User: The target is thioredoxin.

Target sequence: MAEVIHATKNDFDKLLADNAVVLVDFWATWCGPCRMVAPIMEQLAVKYAGRAVIAKVDVDEQNELAERFSVMSIPTVIVFKNGTAAAKSVGSRSFDNYCDMLDGALA

Starting minibinder: SLAEFLKSRPGKFKFVLGVRRALKRIPLSERRRFVRRVVREVRKVDPEFADDIEKAFLRRLAREEARAAAQ

Modelled complex:
């Protein structure tokens, strides 16, 4: 079953080490626009099952991760390729936009 | 104004970080009162954001209280 992974500071590096392409949605419960992105992340997890991992980081609970990647507003989506940030999107975007980011990393 | 700040980018993000920082300087027993005060002020200008931060702040506070009681 494809699902969105909730990453923490303790498992984040392993997540990146174990998976060539990881999309990370930086969010928080108090963020209105983040709610619009949540269902899109679920769709991406299904579409990219077996090819990329879709993860979320709650910046309220994982402040160190937000600081590490210089997340200054939310939602922010970063696609990692082989452990390195390969694409970044600030603000809520369309499903197709996130697909384009993932497809670029998978190429 | 508070309303203008909360509409600015990244106003809400910085606001929450500032409140979190302020809460760390307050004894645990006083934090609920502080949160209620902050939420009251935000509710005057952005009721939906006030509801969101109230839930988030109180949820975190409940966990902090539970951890303190377990020690």
């Amino acid at each position: 079953m494809a699902e969105v992974i909730h990453a923490t500071k303790n498992d984040f590096d392993k997540l990146l080490a174990d998976n060539a392409v990881v999309l990370v949605d930086f969010w928080a419960t108090w963020c209105g626009p983040c709610r619009m992105v949540a269902p899109i992340m679920e769709q991406l997890a299904v579409k990219y099952a077996g090819r990329a991992v879709i993860a979320k980081v709650d910046v309220d609970e994982q402040n160190e991760l937000a600081e590490r990647f210089s997340v200054m507003s939310i939602p922010t989506v970063i696609v990692f390729k082989n452990g390195t940030a390969a694409a970044k999107s600030v603000g809520s975007r369309s499903f197709d936009n996130y697909c384009d980011m993932l497809d670029g990393a998978l190429a | 104004s508070l309303a203008e700040f909360l509409k600015s980018r990244p106003g809400k993000f910085k606001f929450v970080l500032g409140v979190r920082r302020a809460l760390k300087r307050i004894p645990l027993s006083e934090r609920r009162r502080f949160v209620r005060r902050v939420v009251r002020e935000v509710r005057k200008v952005d009721p939906e954001f006030a509801d969101d931060i109230e839930k988030a702040f109180l949820r975190r506070l409940a966990r902090e209280e539970a951890r303190a009681a377990a020690q």

Reply: All structures and binding effects here are computed predictions, not measurements.

User: What does Phe5Ile/Arg20Lys do? Binder Phe5 has no stable target contact, while Arg20 forms a salt bridge with target Asp60.

Reply: The mutant ranks about level, so the starting design stays. Ile5 makes no lasting contact, and Lys20, still positive, keeps the bridge and hydrogen-bonds to Asp60's backbone.

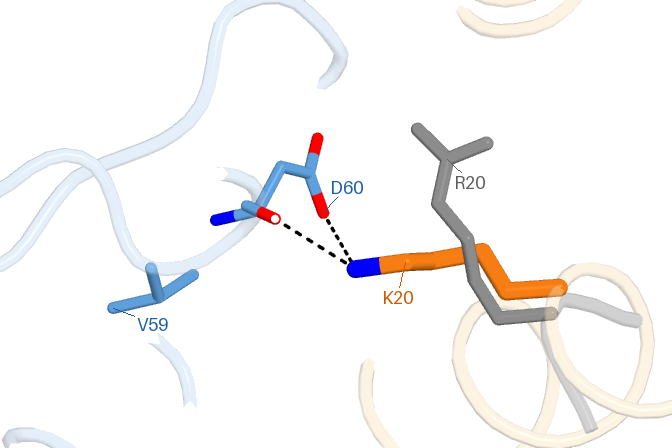
Arg20Lys near target Val59 and Asp60, with the old side chain gray, the new one orange and target residues blue. Only one of the repeated predictions is pictured each time, with dashes for its possible hydrogen bonds; only those that persist from model to model count as bonds in the text.

User: And Ala56Phe, where the alanine rests against target Trp30?

Reply: It ranks worse. No reliable pose emerges, so the cause is uncertain; this version of the binder may not accommodate the ring.

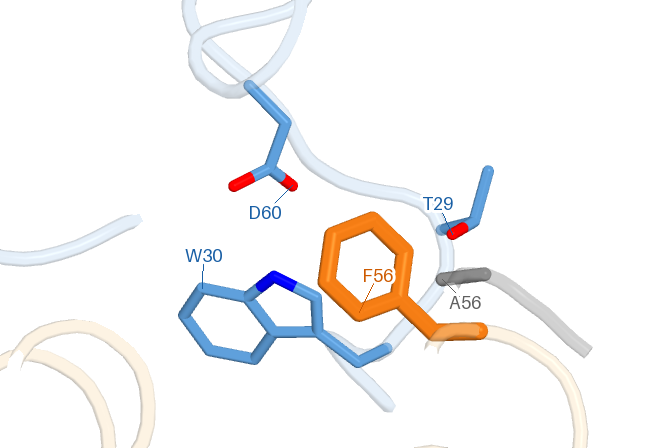
Ala56Phe near target Thr29, Trp30 and Asp60.

User: What about Ala56Arg/Arg63Glu? Ala56 touches target Trp30, and Arg63 pairs with target Glu61.

Reply: A large predicted loss, without a dependable pose. Glu63 may repel Glu61, though the bulky arginine could also contribute.

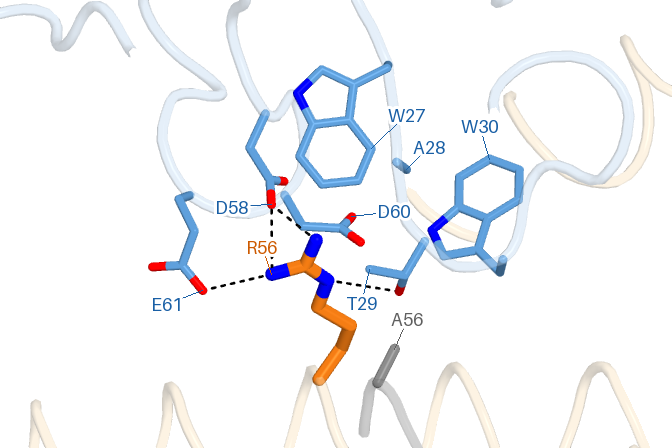
Ala56Arg near target Trp30, Asp58, Asp60 and Glu61.

User: Binder Phe13 nestles among target Trp30, Val59, Met72, Ser73 and Ile74. How does Phe13Trp fare?

Reply: It ranks far worse and cannot be placed reliably. The double ring is probably too large for this mostly hydrophobic site.

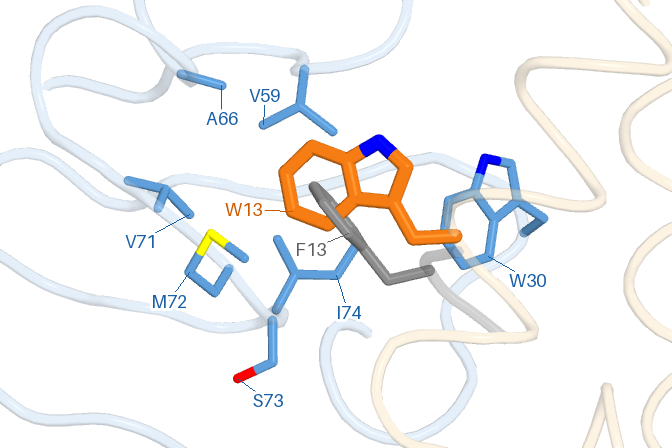
Phe13Trp among target Trp30, Val59, Met72 and Ile74.

User: And Phe49Trp/Asp52Phe/Arg60Tyr? Phe49 grazes target Trp30, Asp52 contacts it and pairs with target Arg35, and Arg60 bridges target Asp60 and Glu61.

Reply: These changes are expected to hurt greatly. The pose is uncertain; lost salt bridges and added bulk are both plausible causes.

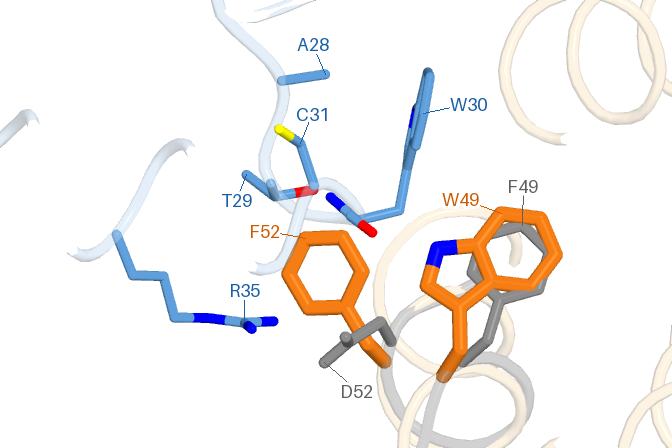
Asp52Phe and Phe49Trp, laid onto the earlier pose, near target Trp30 and Arg35.

User: What about Phe13Trp/Arg59Met? Phe13 occupies that hydrophobic site, and Arg59 brushes target Thr29.

Reply: Another large predicted loss with no trustworthy pose. Trp13 was damaging alone, so it may suffice to explain this.

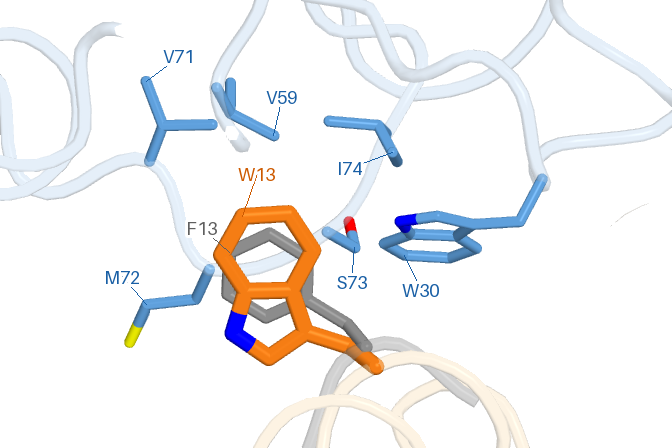
Phe13Trp among target Trp30, Val59, Val71 and Ile74.

User: And Arg20Lys alone, at the bridge to target Asp60?

Reply: It ranks worse, and its placement is unreliable. The contacts don't explain why it was tolerated alongside Phe5Ile.

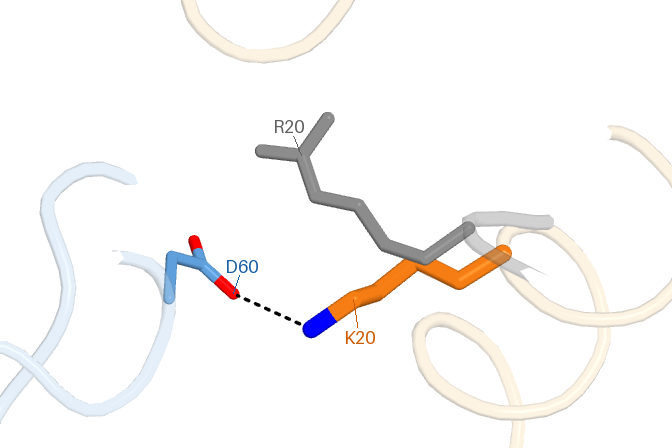
Arg20Lys beside target Asp60.

User: Binder Pro10 lightly touches target Met72 and Ser73. What does Pro10Ala do?

Reply: It brings a predicted gain and becomes the best design so far. Ala10 keeps those light contacts, while binder Ile53 loses its packing against target Trp30. Alanine may suit the binder's second helix better, but the contacts offer no clear reason.

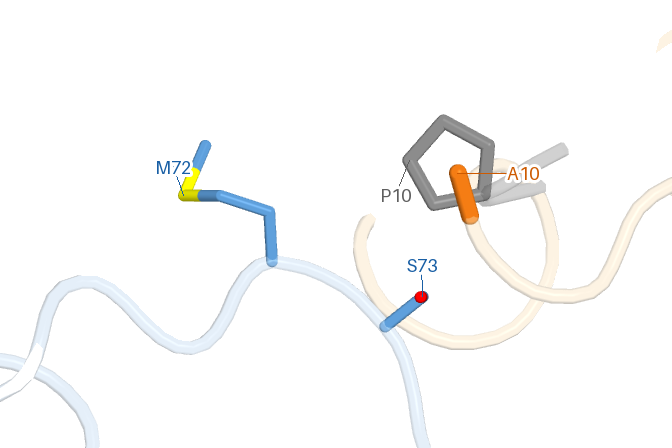
Pro10Ala beside target Met72 and Ser73.

User: On that design, how about Arg9Glu/Phe13Tyr? Arg9 lies against target Gly91, and Phe13's site now includes target Val71.

Reply: The mutant ranks far better, and both changes carry forward. Glu9 meets target Pro33, and Tyr13 keeps the ring's contacts. Binder Ala10 gains a backbone hydrogen bond to target Ser73, and Ile53 returns to target Trp30. The helix may sit more snugly, though neither change can be credited alone.

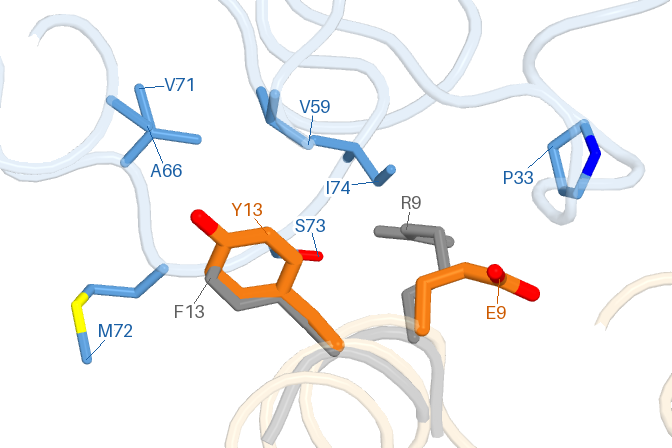
Arg9Glu and Phe13Tyr near target Pro33, Val59, Val71 and Ser73.

User: What happens now with Arg20Lys/Ala56Phe, at the contacts with target Asp60 and Trp30 respectively?

Reply: The pair is expected to help and is kept, although each change alone ranked worse earlier. Lys20 holds the salt bridge, and Phe56 lies against both target residues. Binder Ile53 loses its Trp30 contact, and Arg60 its hydrogen bond to Asp60's backbone. The intervening changes, or the pairing itself, may let the ring fit.

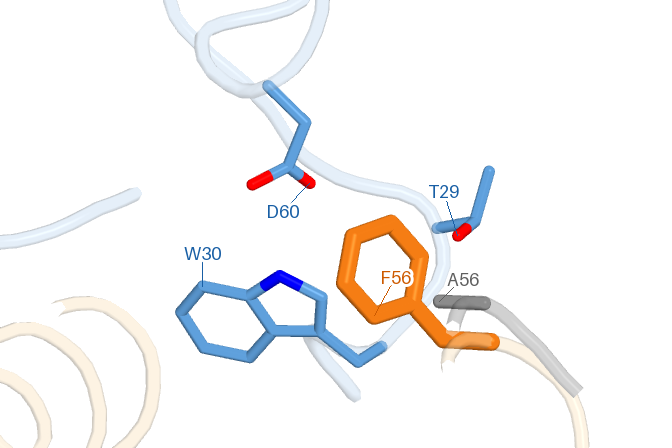
Ala56Phe beside target Thr29, Trp30 and Asp60.

User: And Ser29Gly, in the binder's third helix, with no stable target contact?

Reply: The prediction is essentially unchanged, so serine stays. Glycine also sits off the interface, which probably explains it.

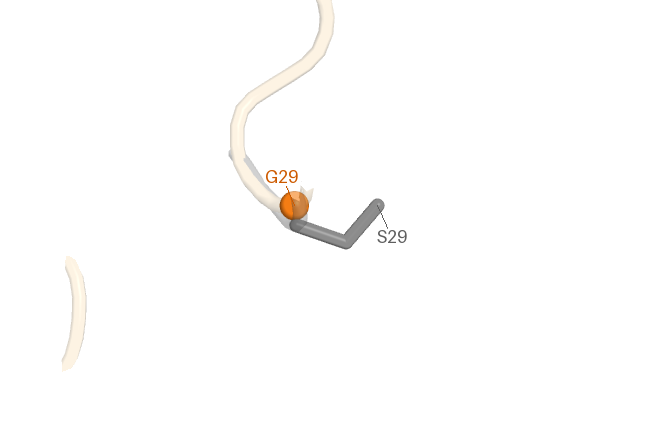
Ser29Gly, with no target residue close enough to draw.

User: What about Tyr13Ile/Phe56His? Tyr13 fills its site and now hydrogen-bonds to target Val71's backbone; Phe56 covers target Trp30 and Asp60.

Reply: It ranks far worse, with no convincing pose. Isoleucine lacks the ring and hydroxyl, and histidine is smaller and more polar than phenylalanine, so either site could suffer.

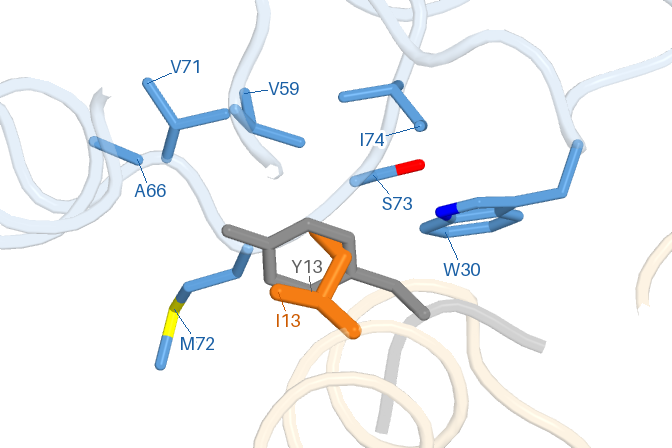
Tyr13Ile among target Trp30, Val59, Val71 and Ile74.

User: And Tyr13Phe/Asp52Gln? Tyr13 has that backbone bond, while Asp52 touches target Trp30 and pairs with target Arg35.

Reply: The predicted loss is large. Phe13 loses the bond and the contact with target Val59. Gln52 stays against Trp30 but only hydrogen-bonds to Arg35. The missing hydroxyl, the missing charge or both may be responsible.

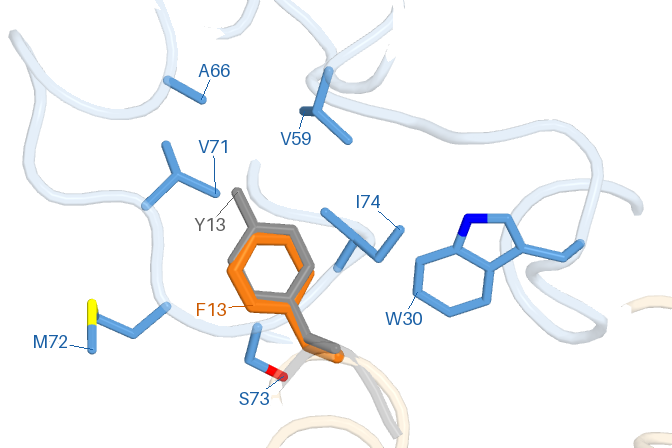
Tyr13Phe among target Trp30, Val59, Val71 and Met72.

User: How does Phe5Leu/Leu58Lys/Arg60Ala fare? Phe5 and Leu58 lack stable target contacts, and Arg60 now only grazes target Asp60.

Reply: It ranks better, becoming the best design so far. None of the new side chains engages the target steadily, so contacts don't explain the gain. Arg60 appears dispensable by this stage.

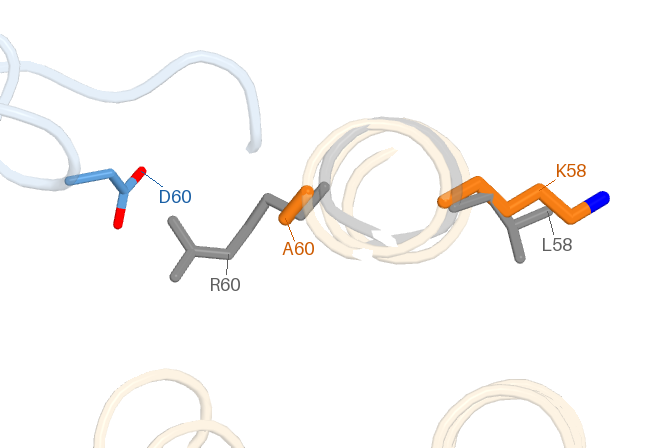
Arg60Ala and Leu58Lys with target Asp60.

User: What about Glu9Asn, where the glutamate leans on target Pro33?

Reply: It is predicted to be neutral, so Glu9 remains. Asn9 skims target Pro33, Ser73, Ile74, Pro75 and Gly91, and the result suggests that negative charge is not essential here.

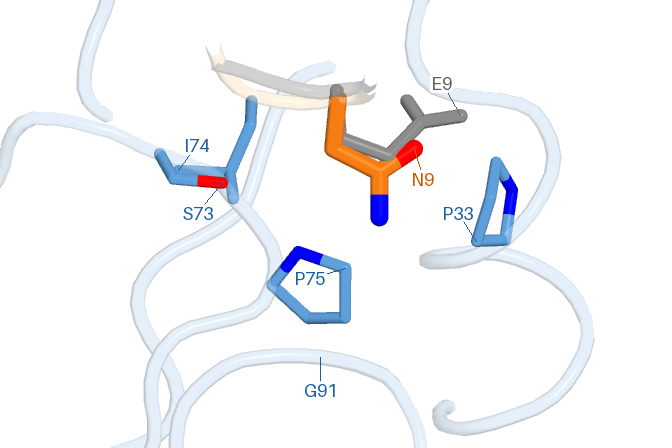
Glu9Asn near target Pro33, Ser73, Ile74, Pro75 and Gly91.

User: And Lys12Leu/Phe56Lys? Lys12 brushes target Trp30, and Phe56 presses against it and target Asp60.

Reply: This mutant is expected to hurt considerably. Leu12 still brushes Trp30, and Lys56 keeps both contacts, even adding a salt bridge to Asp60. However, binder Ala10 loses its bond to target Ser73, and Tyr13 its packing against target Val71. The new bridge apparently cannot offset a less well-seated interface.

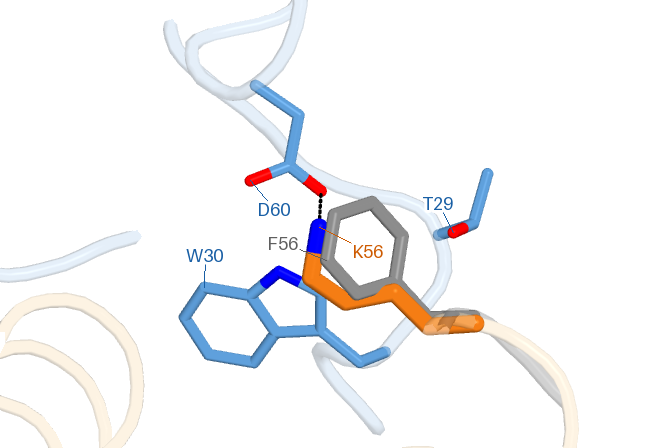
Phe56Lys near target Thr29, Trp30 and Asp60.

User: What does Glu9Leu/Asp52Glu do? Glu9 touches target Pro33, and Asp52 engages target Trp30 and Arg35.

Reply: It ranks far worse. Both replacements keep those contacts, but binder Arg63 loses its bridge to target Glu61. The longer acid might shift the fourth helix, although Leu9 could also be responsible.

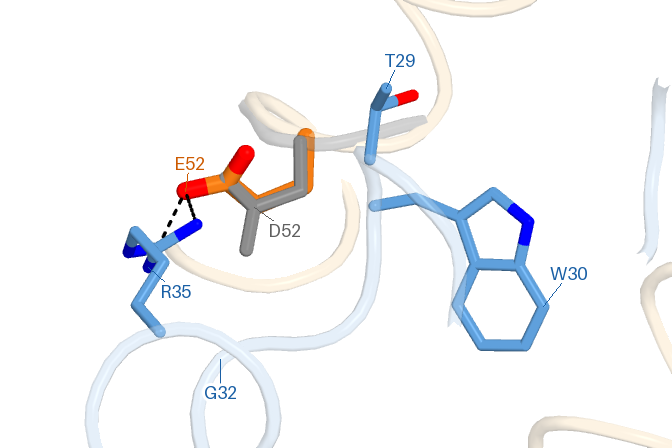
Asp52Glu near target Thr29, Trp30, Gly32 and Arg35.

User: Which design is best overall?

Reply: The one carrying Phe5Leu/Arg9Glu/Pro10Ala/Phe13Tyr/Arg20Lys/Ala56Phe/Leu58Lys/Arg60Ala. It ranks far better than the start, with a confidently predicted interface.

Final sequence: SLAELLKSEAGKYKFVLGVKRALKRIPLSERRRFVRRVVREVRKVDPEFADDIEKFFKRALAREEARAAAQ

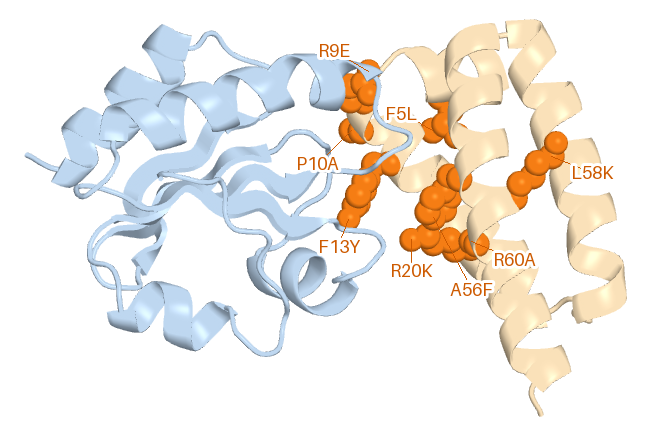
The final complex, with the target pale blue, the binder pale orange and side chains that differ from the start as orange spheres.

User: What does this target want from a binder?

Reply: The predictions favor surrounding target Trp30 with the binder's second and fourth helices, through Tyr13, Val16, Phe49, Asp52 and Phe56. Tyrosine appears to suit position 13: its ring also meets target Val59 and the loop from Val71 to Ile74, and it hydrogen-bonds to that loop's backbone. Nearby, alanine is favored over proline at binder position 10. Phenylalanine suits position 56 conditionally, helping only alongside Lys20 in an already improved design.

Around this core, the favored charges complement the target: binder Lys20 with target Asp60, binder Asp52 with target Arg35, and binder Arg63 with target Glu61.

The clearest thing to avoid is tryptophan at 13. Large predicted losses also accompany replacing Tyr13 or Asp52, putting arginine, histidine or lysine at 56, and reversing the charge at 63, though each came with other changes. A change that ranks worse alone can still merit another try once its surroundings differ.